Biochemist: The target is a Methyltransf_11 protein from Planctomycetia, possibly just one domain of it.

Target sequence: MVAQLLLNLGGEGEIPGVINQQGQWVLAPGWRCSRDGRTFQDLVNDGHVFIICMNTQLPFPDASVDVVYTNGVPIDRNSLLGPGVQSSEIKRILKSGGLWIADYGAVTWTKP

Starting minibinder: PLDFKLYMRIFRRVLRRNHGVYVSDEDILRNFNDVRFALPNSVIDELLEDDDDDDDDEDDELYRRMLRRMRERNRRR

The two are predicted to dock like this:
Amino acid sequence: MVAQLLLNLGGEGEIPGVINQQGQWVLAPGWRCSRDGRTFQDLVNDGHVFIICMNTQLPFPDASVDVVYTNGVPIDRNSLLGPGVQSSEIKRILKSGGLWIADYGAVTWTKP
Amino acid sequence: PLDFKLYMRIFRRVLRRNHGVYVSDEDILRNFNDVRFALPNSVIDELLEDDDDDDDDEDDELYRRMLRRMRERNRRR
């Protein structure tokens, strides 16, 4: 009995039950969650799981992830905080039939 | 470095145990050399209760020490 693998790229704990991917900038002492100002440690202590890694080469096998979320994050472009999320990596890691749910559900793409 | 190796062990165990996804060393090392985890204490406690020791290596004590250190760091806020 295994749970679906849900990945929230650039996540800040807004979705329950996901692994949140973030860049190393969240480890800086002054960083605060954009939604409510919580510290990174506050988010972890609230029960949120984070993998800190580059978003340009995600450490997941091909076709291994059930759902990928991207909410208000740069896609295929750089930001002031660093490289943006790469759509090619999202498409690579998703299972066939897996979902890419963008912008709080405004756009959903199903991998063929 | 040793911290990267221990974080990769955590990552592989979480994905295998919770999601049935097996991540090879080649999957990780080809793409990243500096991956870290931040885990709530409930997940750390589950990992410490894991008695999977089929491939007991020299780093198992260091792995458990890292998990305990992460748990203590969470408590200090």
């Amino acid at each position: 009995m295994v749970a679906q693998l849900l990945l929230n790229l650039g996540g800040e704990g807004e979705i329950p039950g996901v692994i949140n991917q973030q860049g190393q900038w969240v480890l800086a002492p002054g960083w605060r969650c954009s939604r409510d100002g919580r510290t990174f440690q506050d988010l972890v202590n609230d029960g949120h799981v984070f993998i800190i890694c580059m978003n340009t080469q995600l450490p997941f096998p091909d076709a291994s992830v059930d759902v990928v979320y991207t909410n208000g994050v740069p896609i295929d472009r750089n930001s002031l905080l660093g490289p943006g999320v790469q759509s090619s990596e999202i498409k690579r890691i998703l299972k066939s039939g897996g979902l890419w749910i963008a912008d709080y559900g405004a756009v959903t793409w199903t991998k063929p | 470095p040793l911290d990267f190796k221990l974080y990769m062990r955590i990552f592989r165990r979480v994905l295998r145990r919770n999601h049935g996804v097996y991540v090879s060393d080649e999957d990780i090392l080809r793409n990243f050399n500096d991956v870290r985890f931040a885990l709530p204490n409930s997940v750390i406690d589950e990992l410490l209760e894991d008695d999977d020791d089929d491939d007991d290596d020299e780093d198992d004590e260091l792995y458990r020490r890292m998990l305990r250190r992460m748990r203590e760091r969470n408590r200090r806020r």

Structural biologist: All structures and binding changes here are computed, and none is confirmed by measurement.

Biochemist: What does H19W/V35I do to the binder?

Structural biologist: H19 hydrogen-bonds to the target's A3 and Q4 backbone and lies against L5; V35 contacts target I51. The variant is predicted to bind more weakly. W19 reaches target I19 and I35 adds P59, but the hydrogen bonds from binder positions 18 and 19 to A3 disappear, perhaps outweighing the added packing.

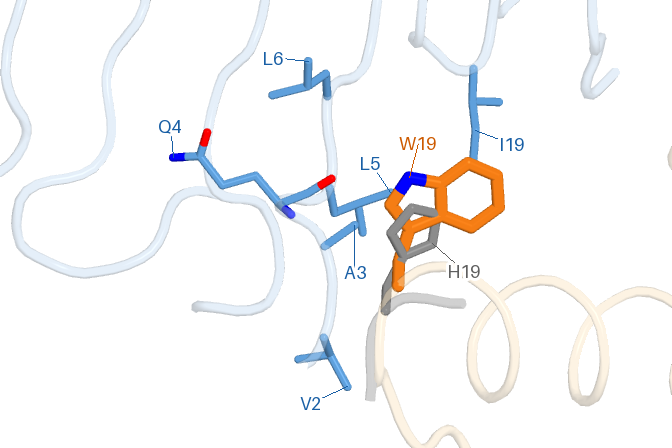
H19W near target A3, Q4, L5 and I19, with the old side chain gray, the new one orange and target residues blue. Here and below, any dashes link polar atoms that lie close in one sampled model; the text follows the consensus of the predictions, so the two can differ.

Biochemist: And F37V?

Structural biologist: F37, on the binder's strand, rests against target V49, F50 and I51. Predicted affinity increases, making this variant the incumbent. V37 only grazes F50, so contacts don't explain the gain; valine's preference for strands may help.

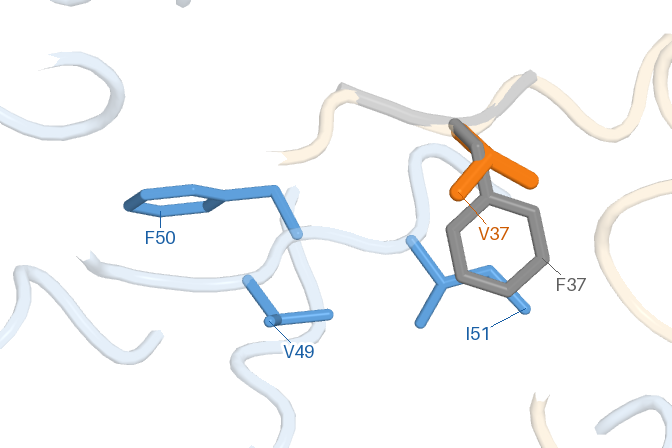
F37V beside target V49, F50 and I51.

Biochemist: With V37 in place, what about L15K/D27E?

Structural biologist: L15, on the first helix, meets target F60, and D27 meets P61. The pair is computed to be strongly unfavorable. Neither replacement holds a contact, the binder shifts, and its F11 leaves target I51, P59 and F60. Lysine's charge probably suits this nonpolar patch poorly, though D27E may contribute.

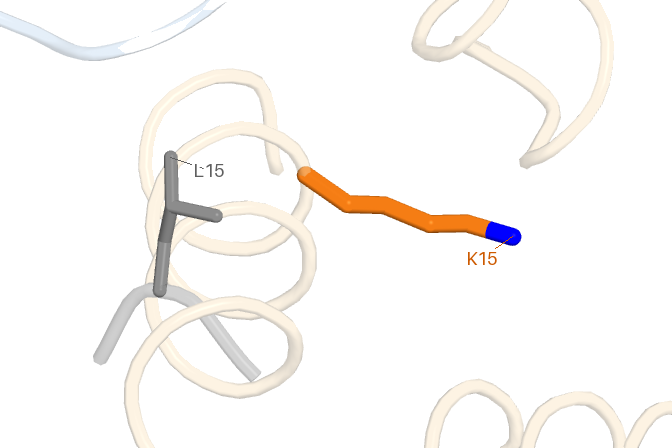
L15K, with the old binder superposed on the new pose and no target residue close enough to show.

Biochemist: How does V21I/L39R fare?

Structural biologist: V21 sits against target P61 and S64, while L39 brushes V44 and V49. Predicted affinity decreases sharply. No reliable binding arrangement emerges, so extra bulk at 21 and charge at 39 both remain suspects.

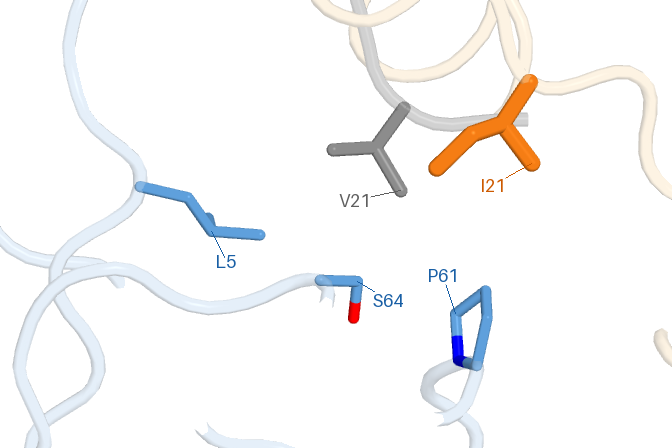
V21I placed in the earlier pose, near target L5, P61 and S64.

Biochemist: What happens with L15Q/Y22V?

Structural biologist: L15 covers target F60, and Y22 skims P61. This variant is predicted to bind much more weakly. Both positions lose contact and the binder moves. As with lysine, a polar group at 15 may be to blame, but it isn't isolated.

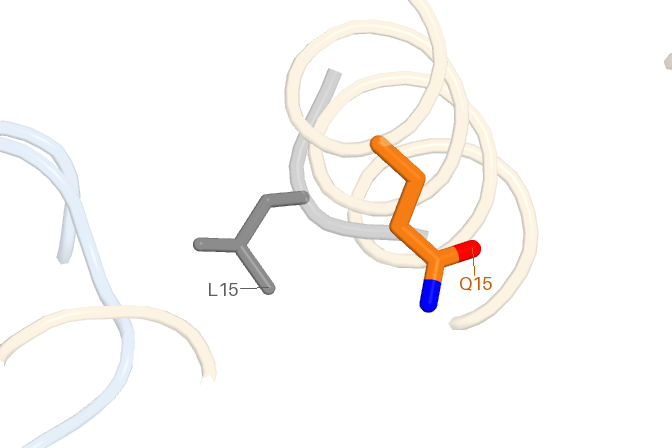
L15Q, with the old binder overlaid on the new pose and no target residue within drawing range.

Biochemist: What about D57A?

Structural biologist: Binder D57 lies in an acidic loop with no lasting target contact. The mutation is computed to be very unfavorable. A57 makes none either, yet binder N74 loses its hydrogen bonds to target Q41 and N45, and binder P40 leaves V49. Local contacts offer no explanation.

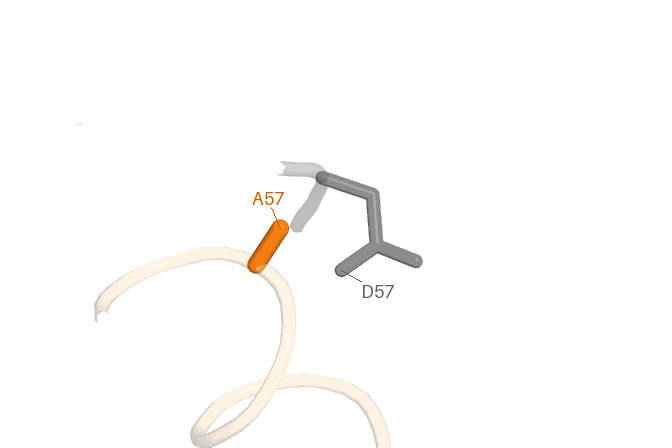
D57A, with the old binder fitted to the new pose and no target residue near enough to draw.

Biochemist: And D27M/P40W?

Structural biologist: D27 touches target P61; P40 nestles against target G47, H48 and V49. Predicted affinity decreases greatly, and the binder cannot be placed with confidence. Tryptophan might crowd that site or loosen a loop that proline stiffens, but either mutation could be responsible.

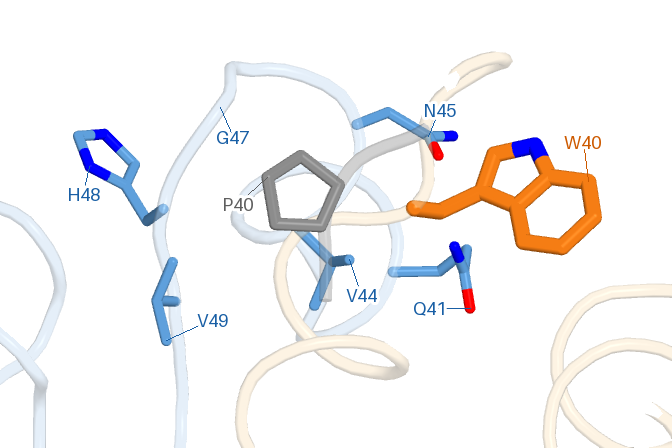
P40W placed in the earlier pose, near target V44, G47, H48 and V49.

Biochemist: What comes of F11M/N31E?

Structural biologist: F11 covers target I51, P59 and F60. N31 contacts target C53 and M54 and hydrogen-bonds to the M54 and Q57 backbone. Together the mutations are computed to be highly unfavorable. The binder repositions, M11 keeps only P59, and E31 holds nothing. Lost packing and lost hydrogen bonds could both matter.

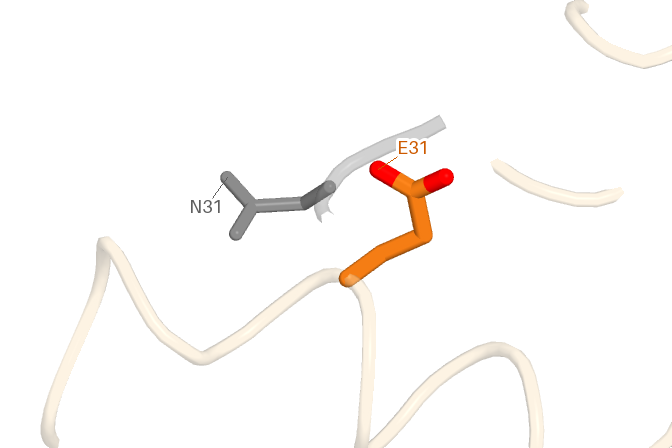
N31E, with the old binder superposed on the new pose and no target residue close enough to show.

Biochemist: How about D34L/A38Y?

Structural biologist: D34 lightly touches target Q24, I52 and C53. A38 contacts target F40 and pairs backbones with F50. The variant is predicted to bind far more weakly. L34 meets C53, and Y38 keeps the pairing while adding L27, V44 and I52, but binder V35, P40 and N74 lose contacts. The added bulk may pry neighbors away.

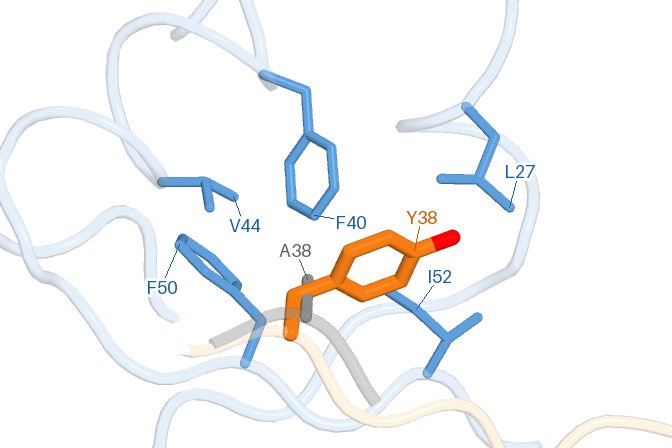
A38Y among target L27, F40, V44, F50 and I52.

Biochemist: And V21S/L39I?

Structural biologist: V21 leans on target P61 and S64; L39 grazes V44 and V49. Predicted affinity decreases steeply. S21 loses its hold, I39 only brushes V44, and the binder shifts, breaking its hydrogen bonds to target A3. Position 21 may need valine's size and nonpolar character, though both its replacements come with mutations at 39.

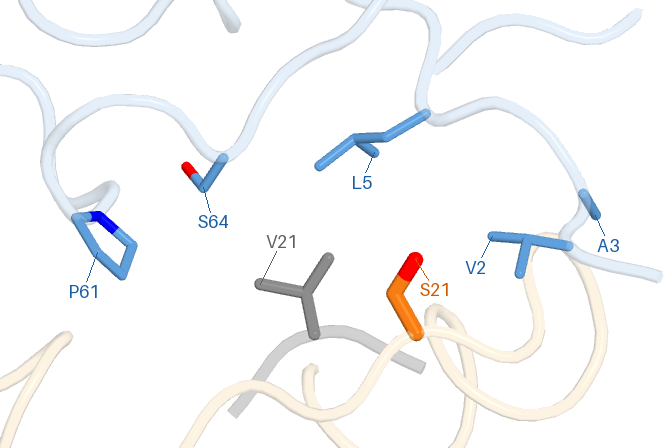
V21S near target L5, P61 and S64.

Biochemist: What does F11E/V37E give?

Structural biologist: F11 lies on target I51, P59 and F60, and V37 just reaches F50. The combination is computed to be severely unfavorable, with no dependable docking arrangement. Burying carboxylates against nonpolar surface is costly, which could apply at either position.

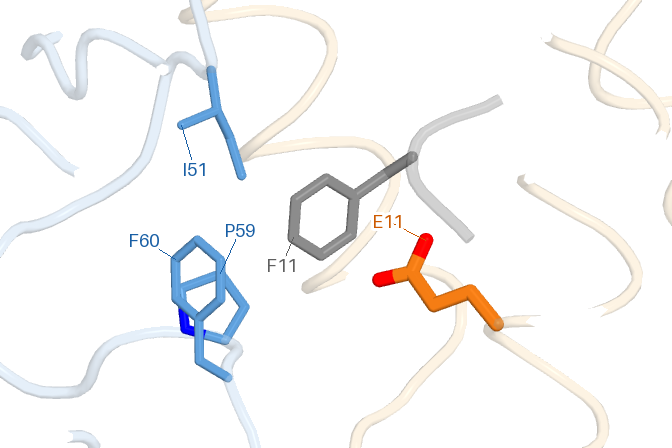
F11E placed in the earlier pose, beside target I51, P59 and F60.

Biochemist: And F11M alone?

Structural biologist: It replaces that same ring over target I51, P59 and F60, and is predicted to bind much more weakly. M11 scarcely reaches P59, and the binder's hydrogen bonds to target A3 vanish. Flexible methionine may anchor the helix poorly. This could account for the F11M/N31E result, leaving E31's effect unknown.

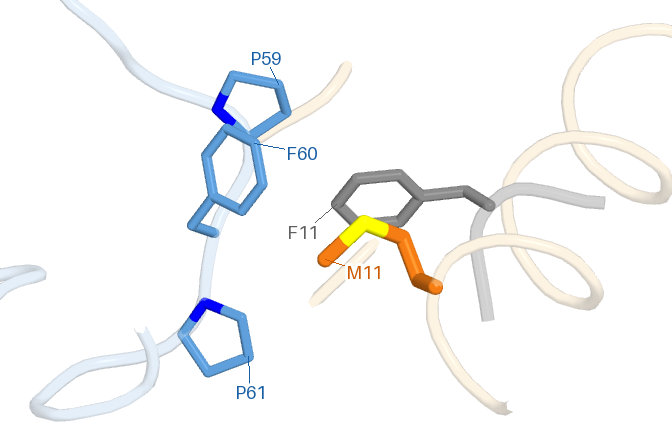
F11M near target P59, F60 and P61, with the old binder overlaid on the new pose.

Biochemist: What about F32M/R73Y?

Structural biologist: In the incumbent, F32 has no persistent contact and R73 grazes target Q41. Predicted affinity is essentially unchanged, so the incumbent stays. M32 remains unengaged, while Y73 settles against Q41, apparently to little net effect.

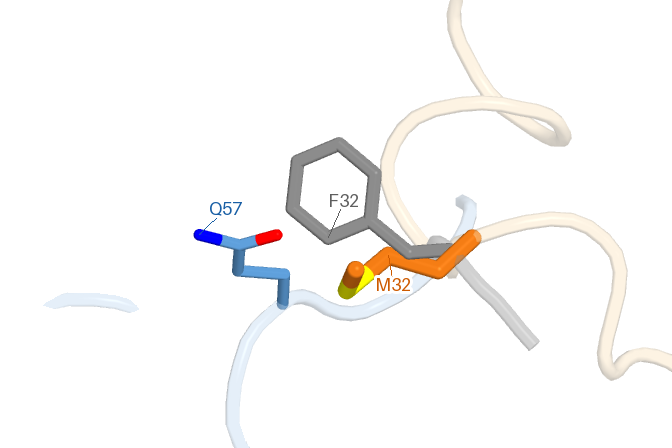
F32M near target Q57.

Biochemist: How does L15V do?

Structural biologist: L15 rests on target F60. Shortening it is computed to be strongly unfavorable. V15 only skims target L5, I19 and F60, and the hydrogen bonds to A3 go. Being nonpolar seems insufficient: leucine's reach and helix preference probably matter too.

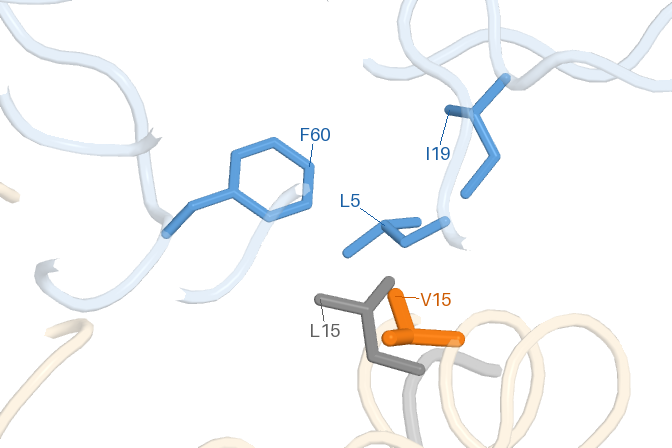
L15V facing target L5, I19 and F60.

Biochemist: And A38G/P40A?

Structural biologist: A38 touches target F40 and pairs with F50; P40 meets G47, H48 and V49. Predicted affinity decreases markedly, and the binder's placement becomes uncertain. Both mutations remove packing surface and free the backbone, which may unsettle the strand.

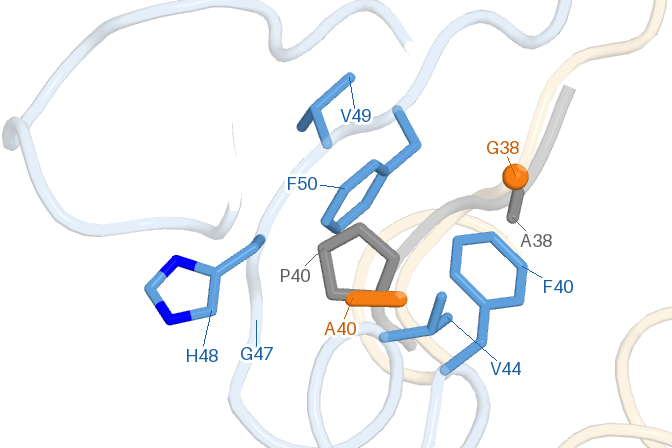
A38G/P40A near target F40, G47, H48, V49 and F50.

Biochemist: What about R30K?

Structural biologist: R30 contacts target Q57 and sits near the like charge of target R92. The variant is predicted to bind about as tightly as the incumbent and isn't kept. K30 retains the charge and only brushes Q57, suggesting that this contact matters little.

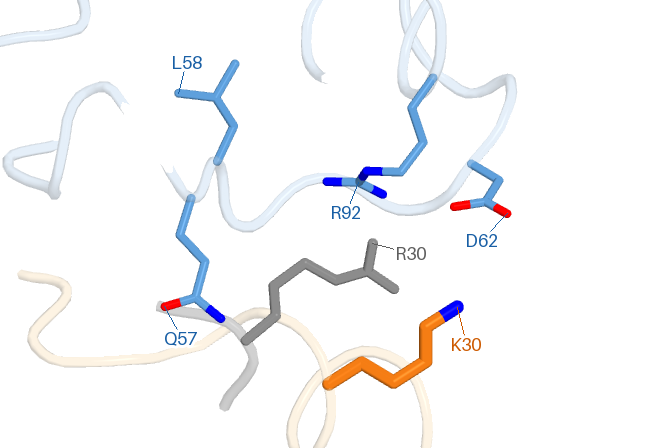
R30K near target Q57, D62 and R92.

Biochemist: And F11L/N31R?

Structural biologist: F11 covers target I51, P59 and F60, while N31 touches C53 and M54 and hydrogen-bonds to M54 and Q57. The variant is predicted to bind more tightly and becomes the incumbent. L11 keeps I51 and P59. R31 forms a salt bridge with target D62, hydrogen-bonds through backbone to Q57, and lies against R92 despite their like charges. The salt bridge may help, and branched leucine may fit better than methionine, but neither mutation is isolated.

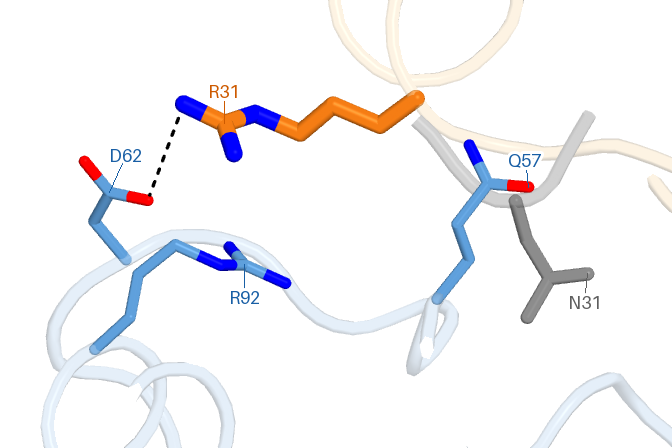
N31R near target Q57, D62 and R92, with the old binder superposed on the new pose.

Biochemist: Which design is best overall?

Structural biologist: The one carrying F11L/N31R/F37V. It is predicted to bind far more tightly than the start, with a confidently modelled interface.

Final sequence: PLDFKLYMRILRRVLRRNHGVYVSDEDILRRFNDVRVALPNSVIDELLEDDDDDDDDEDDELYRRMLRRMRERNRRR

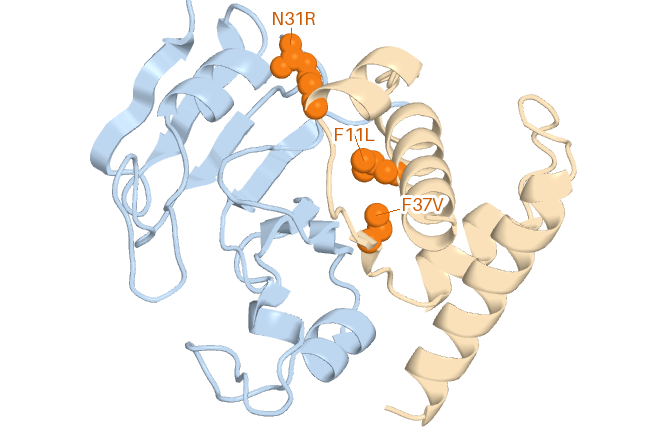
The final complex, with the target pale blue, the binder pale orange and side chains that differ from the start as orange spheres.

Biochemist: So what does this target want from a binder?

Structural biologist: The predictions favor nonpolar cover for target L5, I51, P59, F60 and P61: leucine or phenylalanine at binder 11, leucine at 15 and valine at 21. Binder N18 and H19 hydrogen-bond to the target's backbone around A3, bonds often lost in variants predicted to be weaker.

They also favor strand pairing of binder 36 and 38 with target I52 and F50, alongside valine at 37, alanine at 38 and proline at 40. Binder N74 engages target Q41 and N45, and arginine at 31, paired with L11, reaches target D62.

They disfavor F11M, L15V and even the noncontacting D57A. Less certainly, since the mutations come in pairs, they warn against polar or charged groups on the nonpolar patch and large aromatics at 19, 38 or 40.